Mutations in a nanobody designed against a Mesorhizobium VapC toxin

The target is a type II toxin-antitoxin system VapC family toxin from Mesorhizobium sp.

Target sequence: MTHSFPTITVETVAEVYVLSRGRGRFLSMGQAICALRKLMPACNATDHELEEILAAACVIHSVPVTFDAKTADGAWLH

Starting nanobody (VHH), numbered sequentially along the chain: QVQLVESVGGLVQPGDSLRLSCAASGPTSDLVSMAWFRQVPGKEREFVSHIFMEILTLYADSVEGRFTISRDSAKRTVYLQMNTLAPEDTAAYYCAAATYVSAQVARPDKYESWGQGTLVTVSS

Computed backbone of the complex, before any changes:
Amino acid sequence: MTHSFPTITVETVAEVYVLSRGRGRFLSMGQAICALRKLMPACNATDHELEEILAAACVIHSVPVTFDAKTADGAWLH
Amino acid sequence: QVQLVESVGGLVQPGDSLRLSCAASGPTSDLVSMAWFRQVPGKEREFVSHIFMEILTLYADSVEGRFTISRDSAKRTVYLQMNTLAPEDTAAYYCAAATYVSAQVARPDKYESWGQGTLVTVSS
Repeated sequence: MTHSFPTITVETVAEVYVLSRGRGRFLSMGQAICALRKLMPACNATDHELEEILAAACVIHSVPVTFDAKTADGAWLH
Repeated sequence: QVQLVESVGGLVQPGDSLRLSCAASGPTSDLVSMAWFRQVPGKEREFVSHIFMEILTLYADSVEGRFTISRDSAKRTVYLQMNTLAPEDTAAYYCAAATYVSAQVARPDKYESWGQGTLVTVSS
């Protein structure tokens, strides 16, 4: 008969990460992007897409974020 | 190496409740996904439930509303509370864990560590 396979999207992983790691402190965008890639290795999203997803989650859950600025070539500044 | 050990299962009557636990030992700090699967002989392992970072819980349709997954990260234990048990819940139950989360949480090949299984029998 029917079977339903639950799936998890990268948006859901980002939301869980923000809720878990953002409690009472600033969330580093650079660290968050790196963590999402480790948490979901098969994810094909670009750094820009992950940034947008994470930023949206931070707004929704009122988690302050620190952007680790990127260089003009796209590398994150330390 | 992570080792997973399920609690002793049991023989129960329809309508009864049973709580399974799965104790993780070894380098457990990186475990982010934990799940329960079950298997009836001659069938493929069936997804039961998944918990991600103590926040997200997912369930197979056949158990949603009756089973609850939870985790005590301080004690490295995941639980499966099984309520309103029926004969179709009879199976070997397996605990599974991973250091990452897959979009396809119901696939057994997405888990890195497995318990040895524990038998739950619901008499008819």

The structures and effects described here come from computational prediction, and no binding has been measured.

(1) With M53→L + Y100→S + A106→S, the predicted association of the binder with the target deteriorates. In CDR2, M53 lies against the target's V16 and L39, whereas the shorter, branched leucine reaches only V16. In CDR3, the new serines at 100 and 106 still meet the target's P41 and F5, respectively, but offer less nonpolar surface. Any of the three mutations could contribute, and the starting design remains the running best.

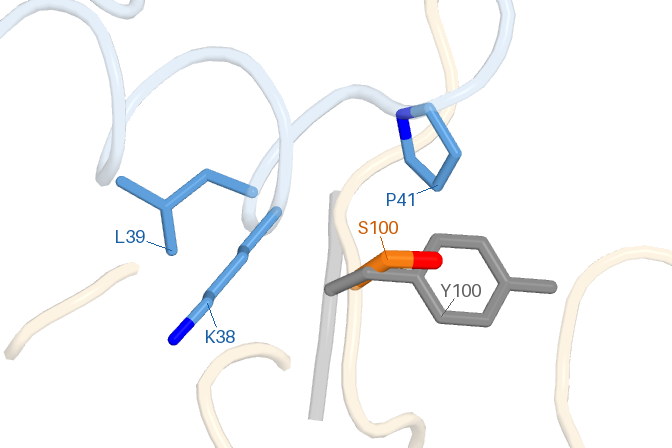
Y100→S beside the target's K38, L39 and P41, with the old side chain in gray, the new one in orange and target residues in blue. Here and below, any dashes link polar atoms that lie close in one sampled model; the text counts only contacts that most of the models share.

(2) When introduced into the binder, V32→I + L56→P + S102→R greatly impairs predicted binding, and the complex can no longer be modelled reliably. Originally, V32 in CDR1 touches the target's L39, L56 in CDR2 covers its I8 and T12, and S102 in CDR3 grazes I8. Proline may distort CDR2, or arginine may be hard to accommodate near I8, but the causes cannot be separated.

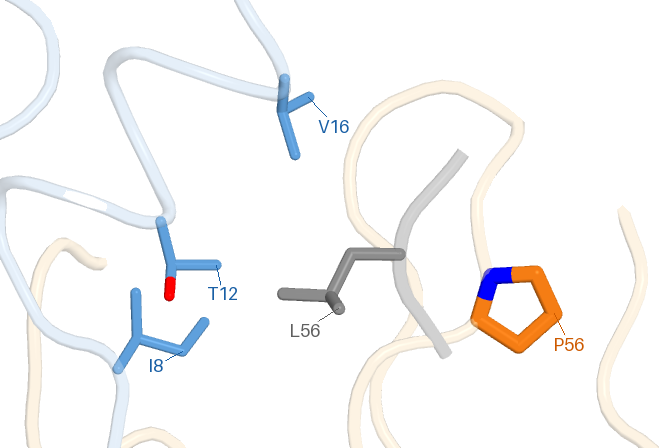
L56→P, overlaid on the earlier design's pose, with the target's I8, T12 and V16.

(3) Here L56→Q + Y59→S keeps predicted binding about steady. Glutamine at 56 gives up the target's I8, retains T12 and reaches V16, while position 59 loses a marginal contact with the target's P6. The binder's F52 and V101 pick up I8 and its L58 gains T7, although A106 leaves F5. This redistribution may explain why a polar residue is tolerated at 56. Neither mutation is carried forward.

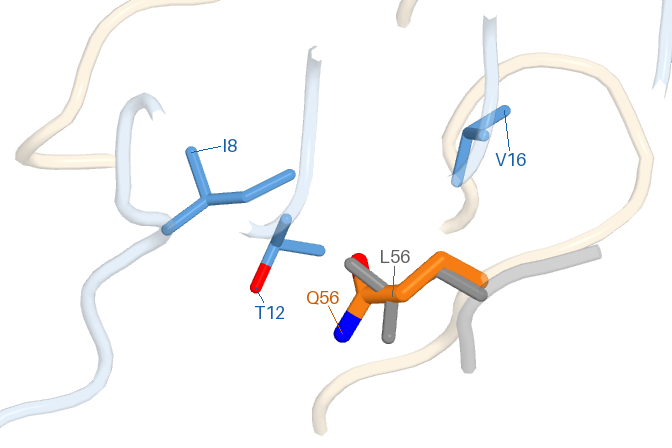
L56→Q with the target's I8, T12 and V16.

(4) Binding with A103→S + V105→L is predicted to improve. Both positions lie in CDR3, along the target's N-terminal loop. S103 preserves alanine's backbone-to-backbone hydrogen bond with the target's I8, and L105, like valine, rests against P6 and I8. The binder's V101 gains contact with I8 as L58 loses it. The larger leucine may fill the space beside the loop better, though its effect is not isolated from that of serine. This variant becomes the running best.

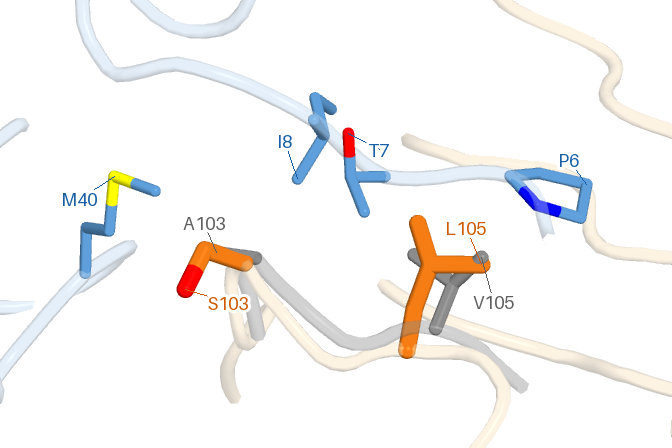
A103→S + V105→L with the target's P6, T7, I8 and M40.

(5) The L56→F + S103→A + A106→D variant is predicted to bind much less tightly than the running best. L56 at this stage touches only the target's I8, and phenylalanine extends to T12. A103 keeps the backbone hydrogen bond to I8, and D106 meets the target's P6 as well as F5. The contacts do not explain the loss, although a carboxylate beside these nonpolar rings may be costly to desolvate.

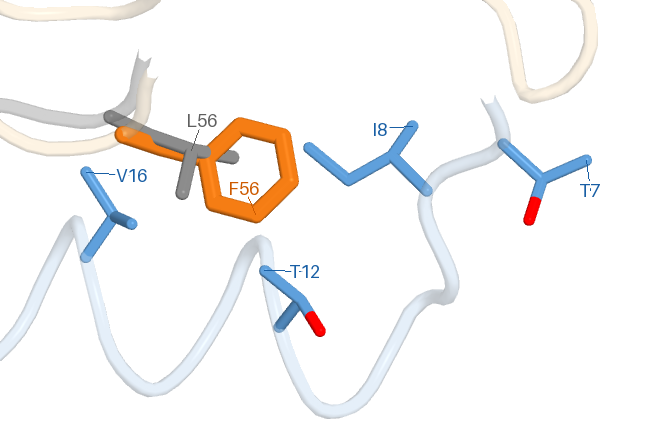
L56→F with the target's T7, I8, T12 and V16.

(6) With S103→A + A106→D, the modelled association weakens. The binder shifts on the target: position 103 loses its hydrogen bond and only brushes I8, while D106 scarcely reaches F5. The binder's framework residue F47 also leaves P6, and its V101 leaves I8, suggesting a looser hold on the N-terminal loop. The decline is smaller than in variant 5, so F56 appears to add a penalty in that combination.

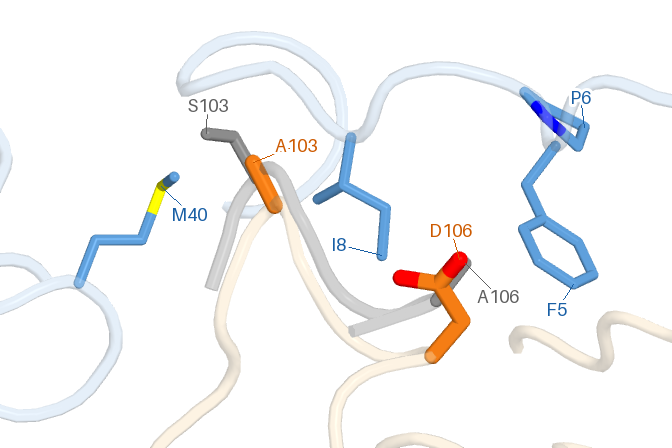
S103→A + A106→D with the target's F5, P6, I8 and M40.

(7) Introducing F52→L + I55→E into CDR2 severely impairs predicted binding. The ring of F52 spans the target's I8, V13, V16 and L39, of which leucine retains only V16. E55 keeps isoleucine's contacts with the target's V16, L19 and S20 and adds a salt bridge to its R23, while the binder's V101 gains V13. These additions apparently cannot offset the loss of aromatic packing, the placement of a charge on a largely hydrophobic helix face, or both.

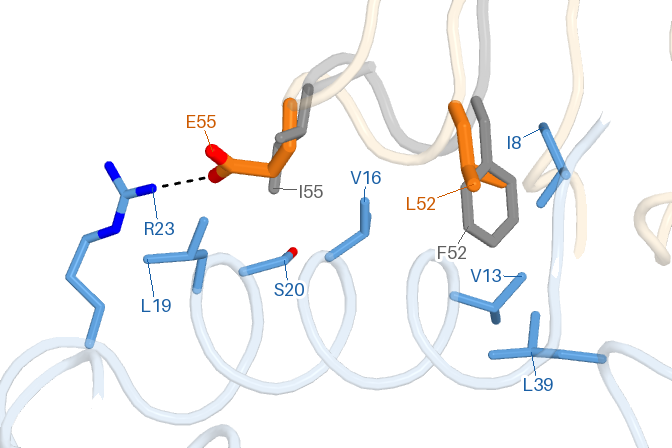
F52→L + I55→E with the target's I8, V13, V16, L19, S20, R23 and L39.

(8) Here L56→F + A106→D lowers predicted binding sharply. F56 spreads from the target's I8 to T12 and V16, and D106 stays against F5, but the binder's M53 loses the target's L39. The bulkier ring may unsettle neighbouring CDR2 residues in this background. Because S103 is retained, a loss as large as that of variant 5 does not require alanine at 103.

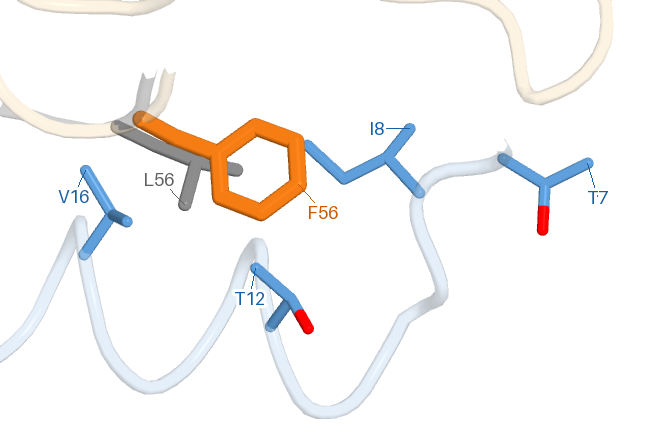
L56→F with the target's T7, I8, T12 and V16.

(9) Predicted binding with I55→K + L58→G worsens. Of the target's V16, L19 and S20, lysine retains only L19, and glycine replaces leucine's packing against P6 with glancing contacts to S4 and P6. The pose shifts, bringing the binder's F47 and H50 onto the target's F5 and its L56 onto P6. Meanwhile F47 leaves P6, and both L56 and L105 leave I8. The two aliphatic side chains may together help hold the binder in register.

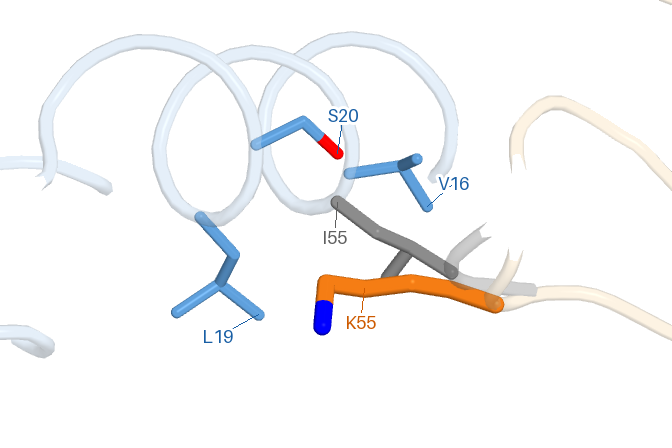
I55→K with the target's V16, L19 and S20.

(10) The I55→G + S103→A + A106→S variant is expected to bind far less tightly than the running best, and its placement on the target is uncertain. Glycine removes the side chain that covers the target's V16, L19 and S20, while the other mutations alter residues facing its I8 and F5. Lost helix packing is a plausible cause, but is not tested alone.

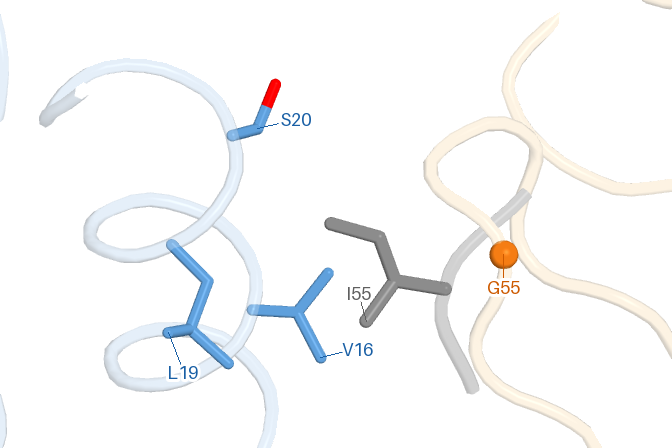
I55→G, overlaid on the earlier design's pose, with the target's V16, L19 and S20.

(11) With F52→Y + M53→H + L105→F, the predicted association deteriorates greatly, leaving no dependable binding mode. Tyrosine and histidine bring polar groups to the positions that cover the target's V13, V16 and L39. Phenylalanine at 105 puts a rigid ring where leucine fits against the target's P6 and I8. Either burial of polar atoms or crowding could account for the result.

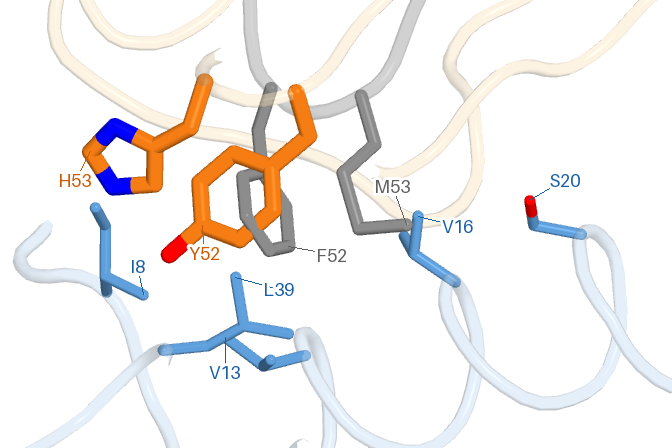
F52→Y + M53→H with the target's I8, V13, V16, S20 and L39.

(12) When introduced into the binder, F52→D + L105→F strongly impairs predicted binding, and again no reliable complex emerges. Aspartate substitutes a short, charged side chain for the ring that lies among the target's I8, V13, V16 and L39, a poor chemical match. Since this variant shares L105→F with the previous one, however, crowding at the target's P6 and I8 could contribute to both losses.

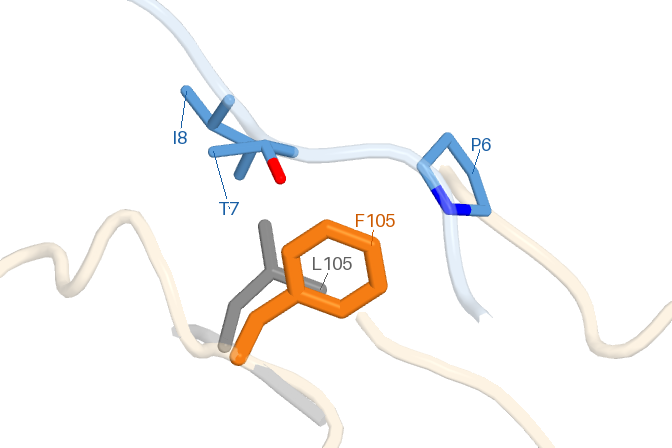
L105→F with the target's P6, T7 and I8.

(13) Here M53→L + I55→Q + Y100→V lowers predicted binding substantially, and the binder's position is unresolved. The original side chains cover the target's V16 and L39 (M53), V16, L19 and S20 (I55), and P41 (Y100). Leucine at 53 falls short of L39 in variant 1, glutamine adds polarity, and valine is much smaller than tyrosine, so several hydrophobic contacts may weaken together.

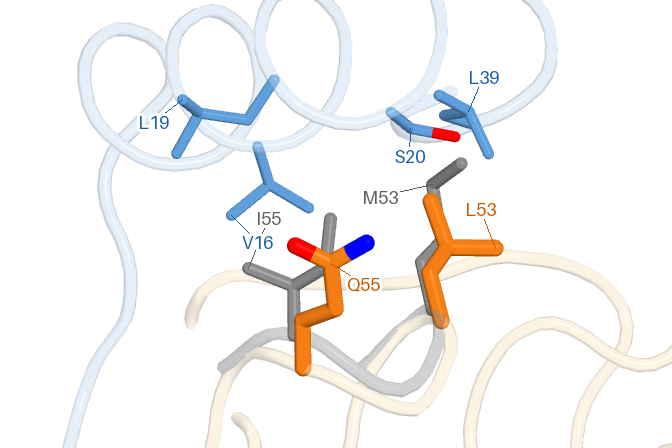
M53→L + I55→Q, overlaid on the earlier design's pose, with the target's V16, L19, S20 and L39.

(14) Binding with L56→F + S102→D + Q104→R is predicted to improve. F56 adds the target's T12 to I8. D102 lightly touches the target's I8 and A42, and R104 grazes P6 and T7, where glutamine had no consistent contact. The binder's L105 gains a backbone-to-backbone hydrogen bond with P6 and packing against T7, while A106 moves from F5 to P6 and V101 leaves I8. Closer pairing of CDR3 with the target's loop may underlie the gain. Given variants 5 and 8, the value of F56 seems to depend on its companions. All three mutations enter the running best.

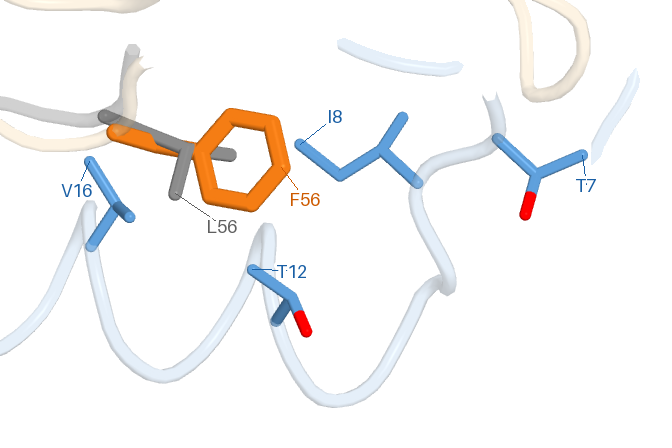
L56→F with the target's T7, I8, T12 and V16.

(15) The Y100→D + R104→I variant is predicted to bind much more weakly than the running best and cannot be placed with confidence. Aspartate removes the aromatic surface that meets the target's P41. Isoleucine replaces an arginine that only skims the target's P6 and T7 but might support the conformation of CDR3. Either change could be responsible.

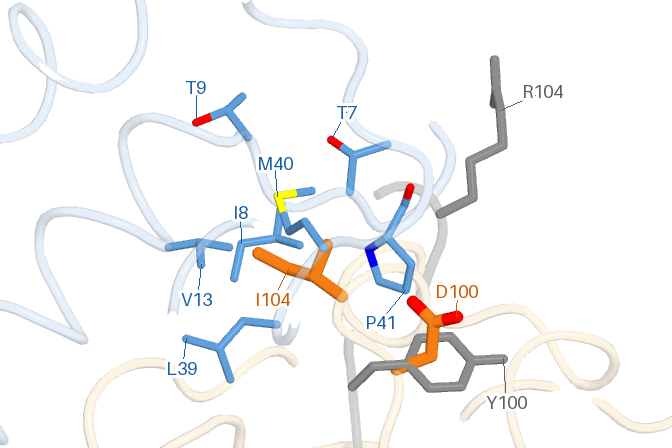
Y100→D + R104→I, overlaid on the earlier design's pose, with the target's T7, I8, T9, V13, L39, M40 and P41.

(16) With V32→I + M53→T, the modelled association deteriorates severely, and no trustworthy pose remains. Both original residues touch the target's L39, and M53 also covers V16. Threonine is probably too short and polar to bridge these side chains, while isoleucine may crowd L39. V32→I also occurs in variant 2, but never alone.

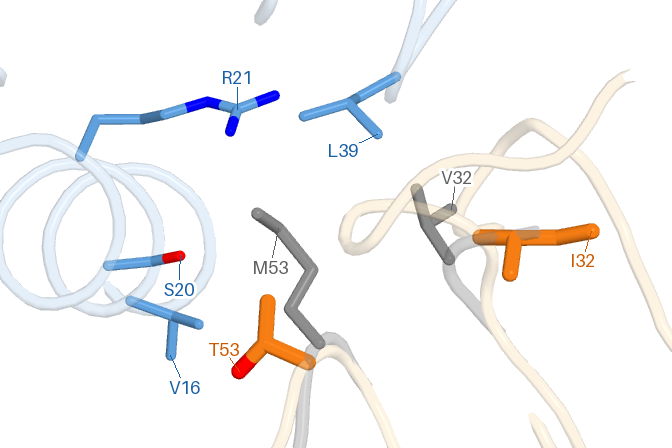
V32→I + M53→T with the target's V16, S20, R21 and L39.

(17) Introducing D102→S + L105→V greatly impairs predicted binding and leaves the arrangement of the complex uncertain. In the running best, D102 sits lightly against the target's I8 and A42, while L105 lines P6, T7 and I8 and hydrogen-bonds to the P6 backbone. Both mutations restore starting residues that were compatible with the original pose, which suggests that the remodelled interface has come to depend on D102, L105 or both.

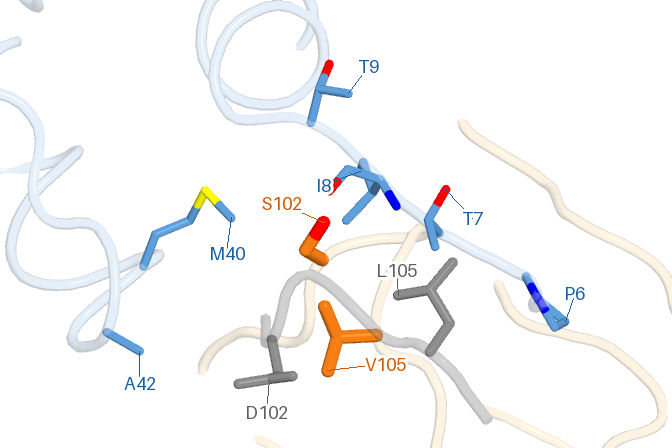
D102→S + L105→V, overlaid on the earlier design's pose, with the target's P6, T7, I8, T9, M40 and A42.

(18) Here E54→D + A106→D raises predicted binding. Position 54 in CDR2 makes no consistent target contact with either residue, and D106 keeps alanine's contact with the target's P6. The gain in contact lies elsewhere, as the binder's R104 settles against the target's F5. A106→D accompanies losses in variants 5, 6 and 8, where 104 is glutamine, so the nearby arginine may now help accommodate the charge. An indirect effect of D54 is also possible. Both mutations are retained.

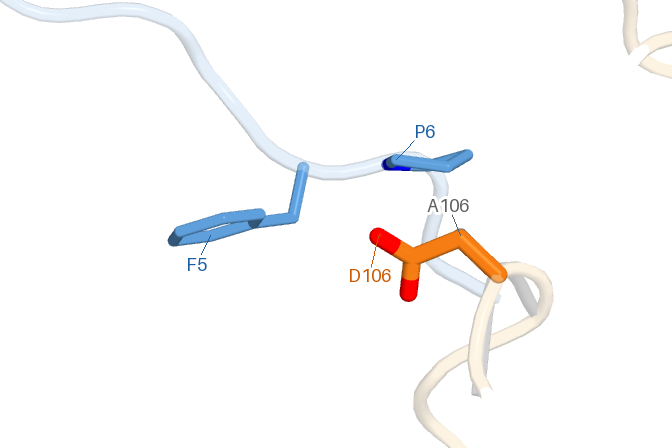
A106→D with the target's F5 and P6.

Variant 18 is the best design overall. It carries E54→D + L56→F + S102→D + A103→S + Q104→R + V105→L + A106→D, has a confidently modelled interface, and is predicted to bind far better than the starting nanobody.

Final sequence: QVQLVESVGGLVQPGDSLRLSCAASGPTSDLVSMAWFRQVPGKEREFVSHIFMDIFTLYADSVEGRFTISRDSAKRTVYLQMNTLAPEDTAAYYCAAATYVDSRLDRPDKYESWGQGTLVTVSS

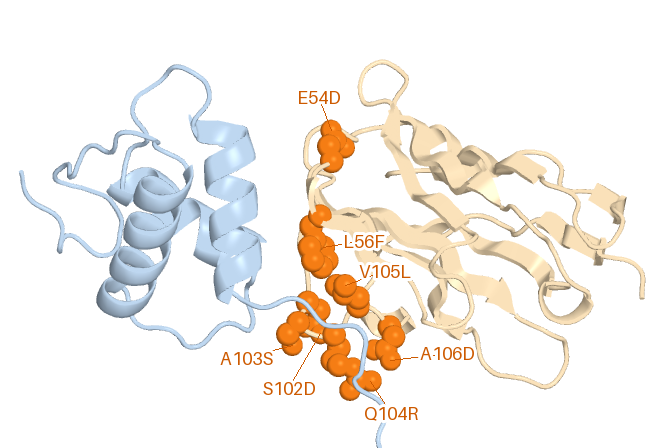
The whole final complex, with the target in pale blue, the binder in pale orange and side chains that differ from the start as orange spheres.

For this target, the predictions favor a binder that covers its hydrophobic helical surface and pairs with its N-terminal loop. On the helical side, they favor an aromatic F52 across the target's I8, V13, V16 and L39, a long, flexible M53 between V16 and L39, and an aliphatic I55 over V16, L19 and S20. The binder's V32 and aromatic Y100 complete the packing around the target's L39 and P41, and its V101 hydrogen-bonds to the L39 backbone.

Along the loop, the predictions favor backbone hydrogen bonds from the binder's S103 and L105 to the target's I8 and P6, respectively, with leucine at 105 and the nonpolar F47 and L58 enclosing P6. Charged residues are accommodated at 102, 104 and 106, where R104 rests against the target's F5. F56 and D106 appear in improved designs only alongside D102 and R104, so they are best regarded as parts of a combination.

The predictions disfavor variants that shorten or add polarity to the side chains at 52, 53, 55 or 100, even when a salt bridge is gained. Isoleucine at 32, proline at 56, glycine at 58 and phenylalanine at 105 likewise occur only in variants with weaker predicted binding. Because every variant combines mutations, these preferences are inferences from recurring patterns, and the effect of any single substitution remains uncertain.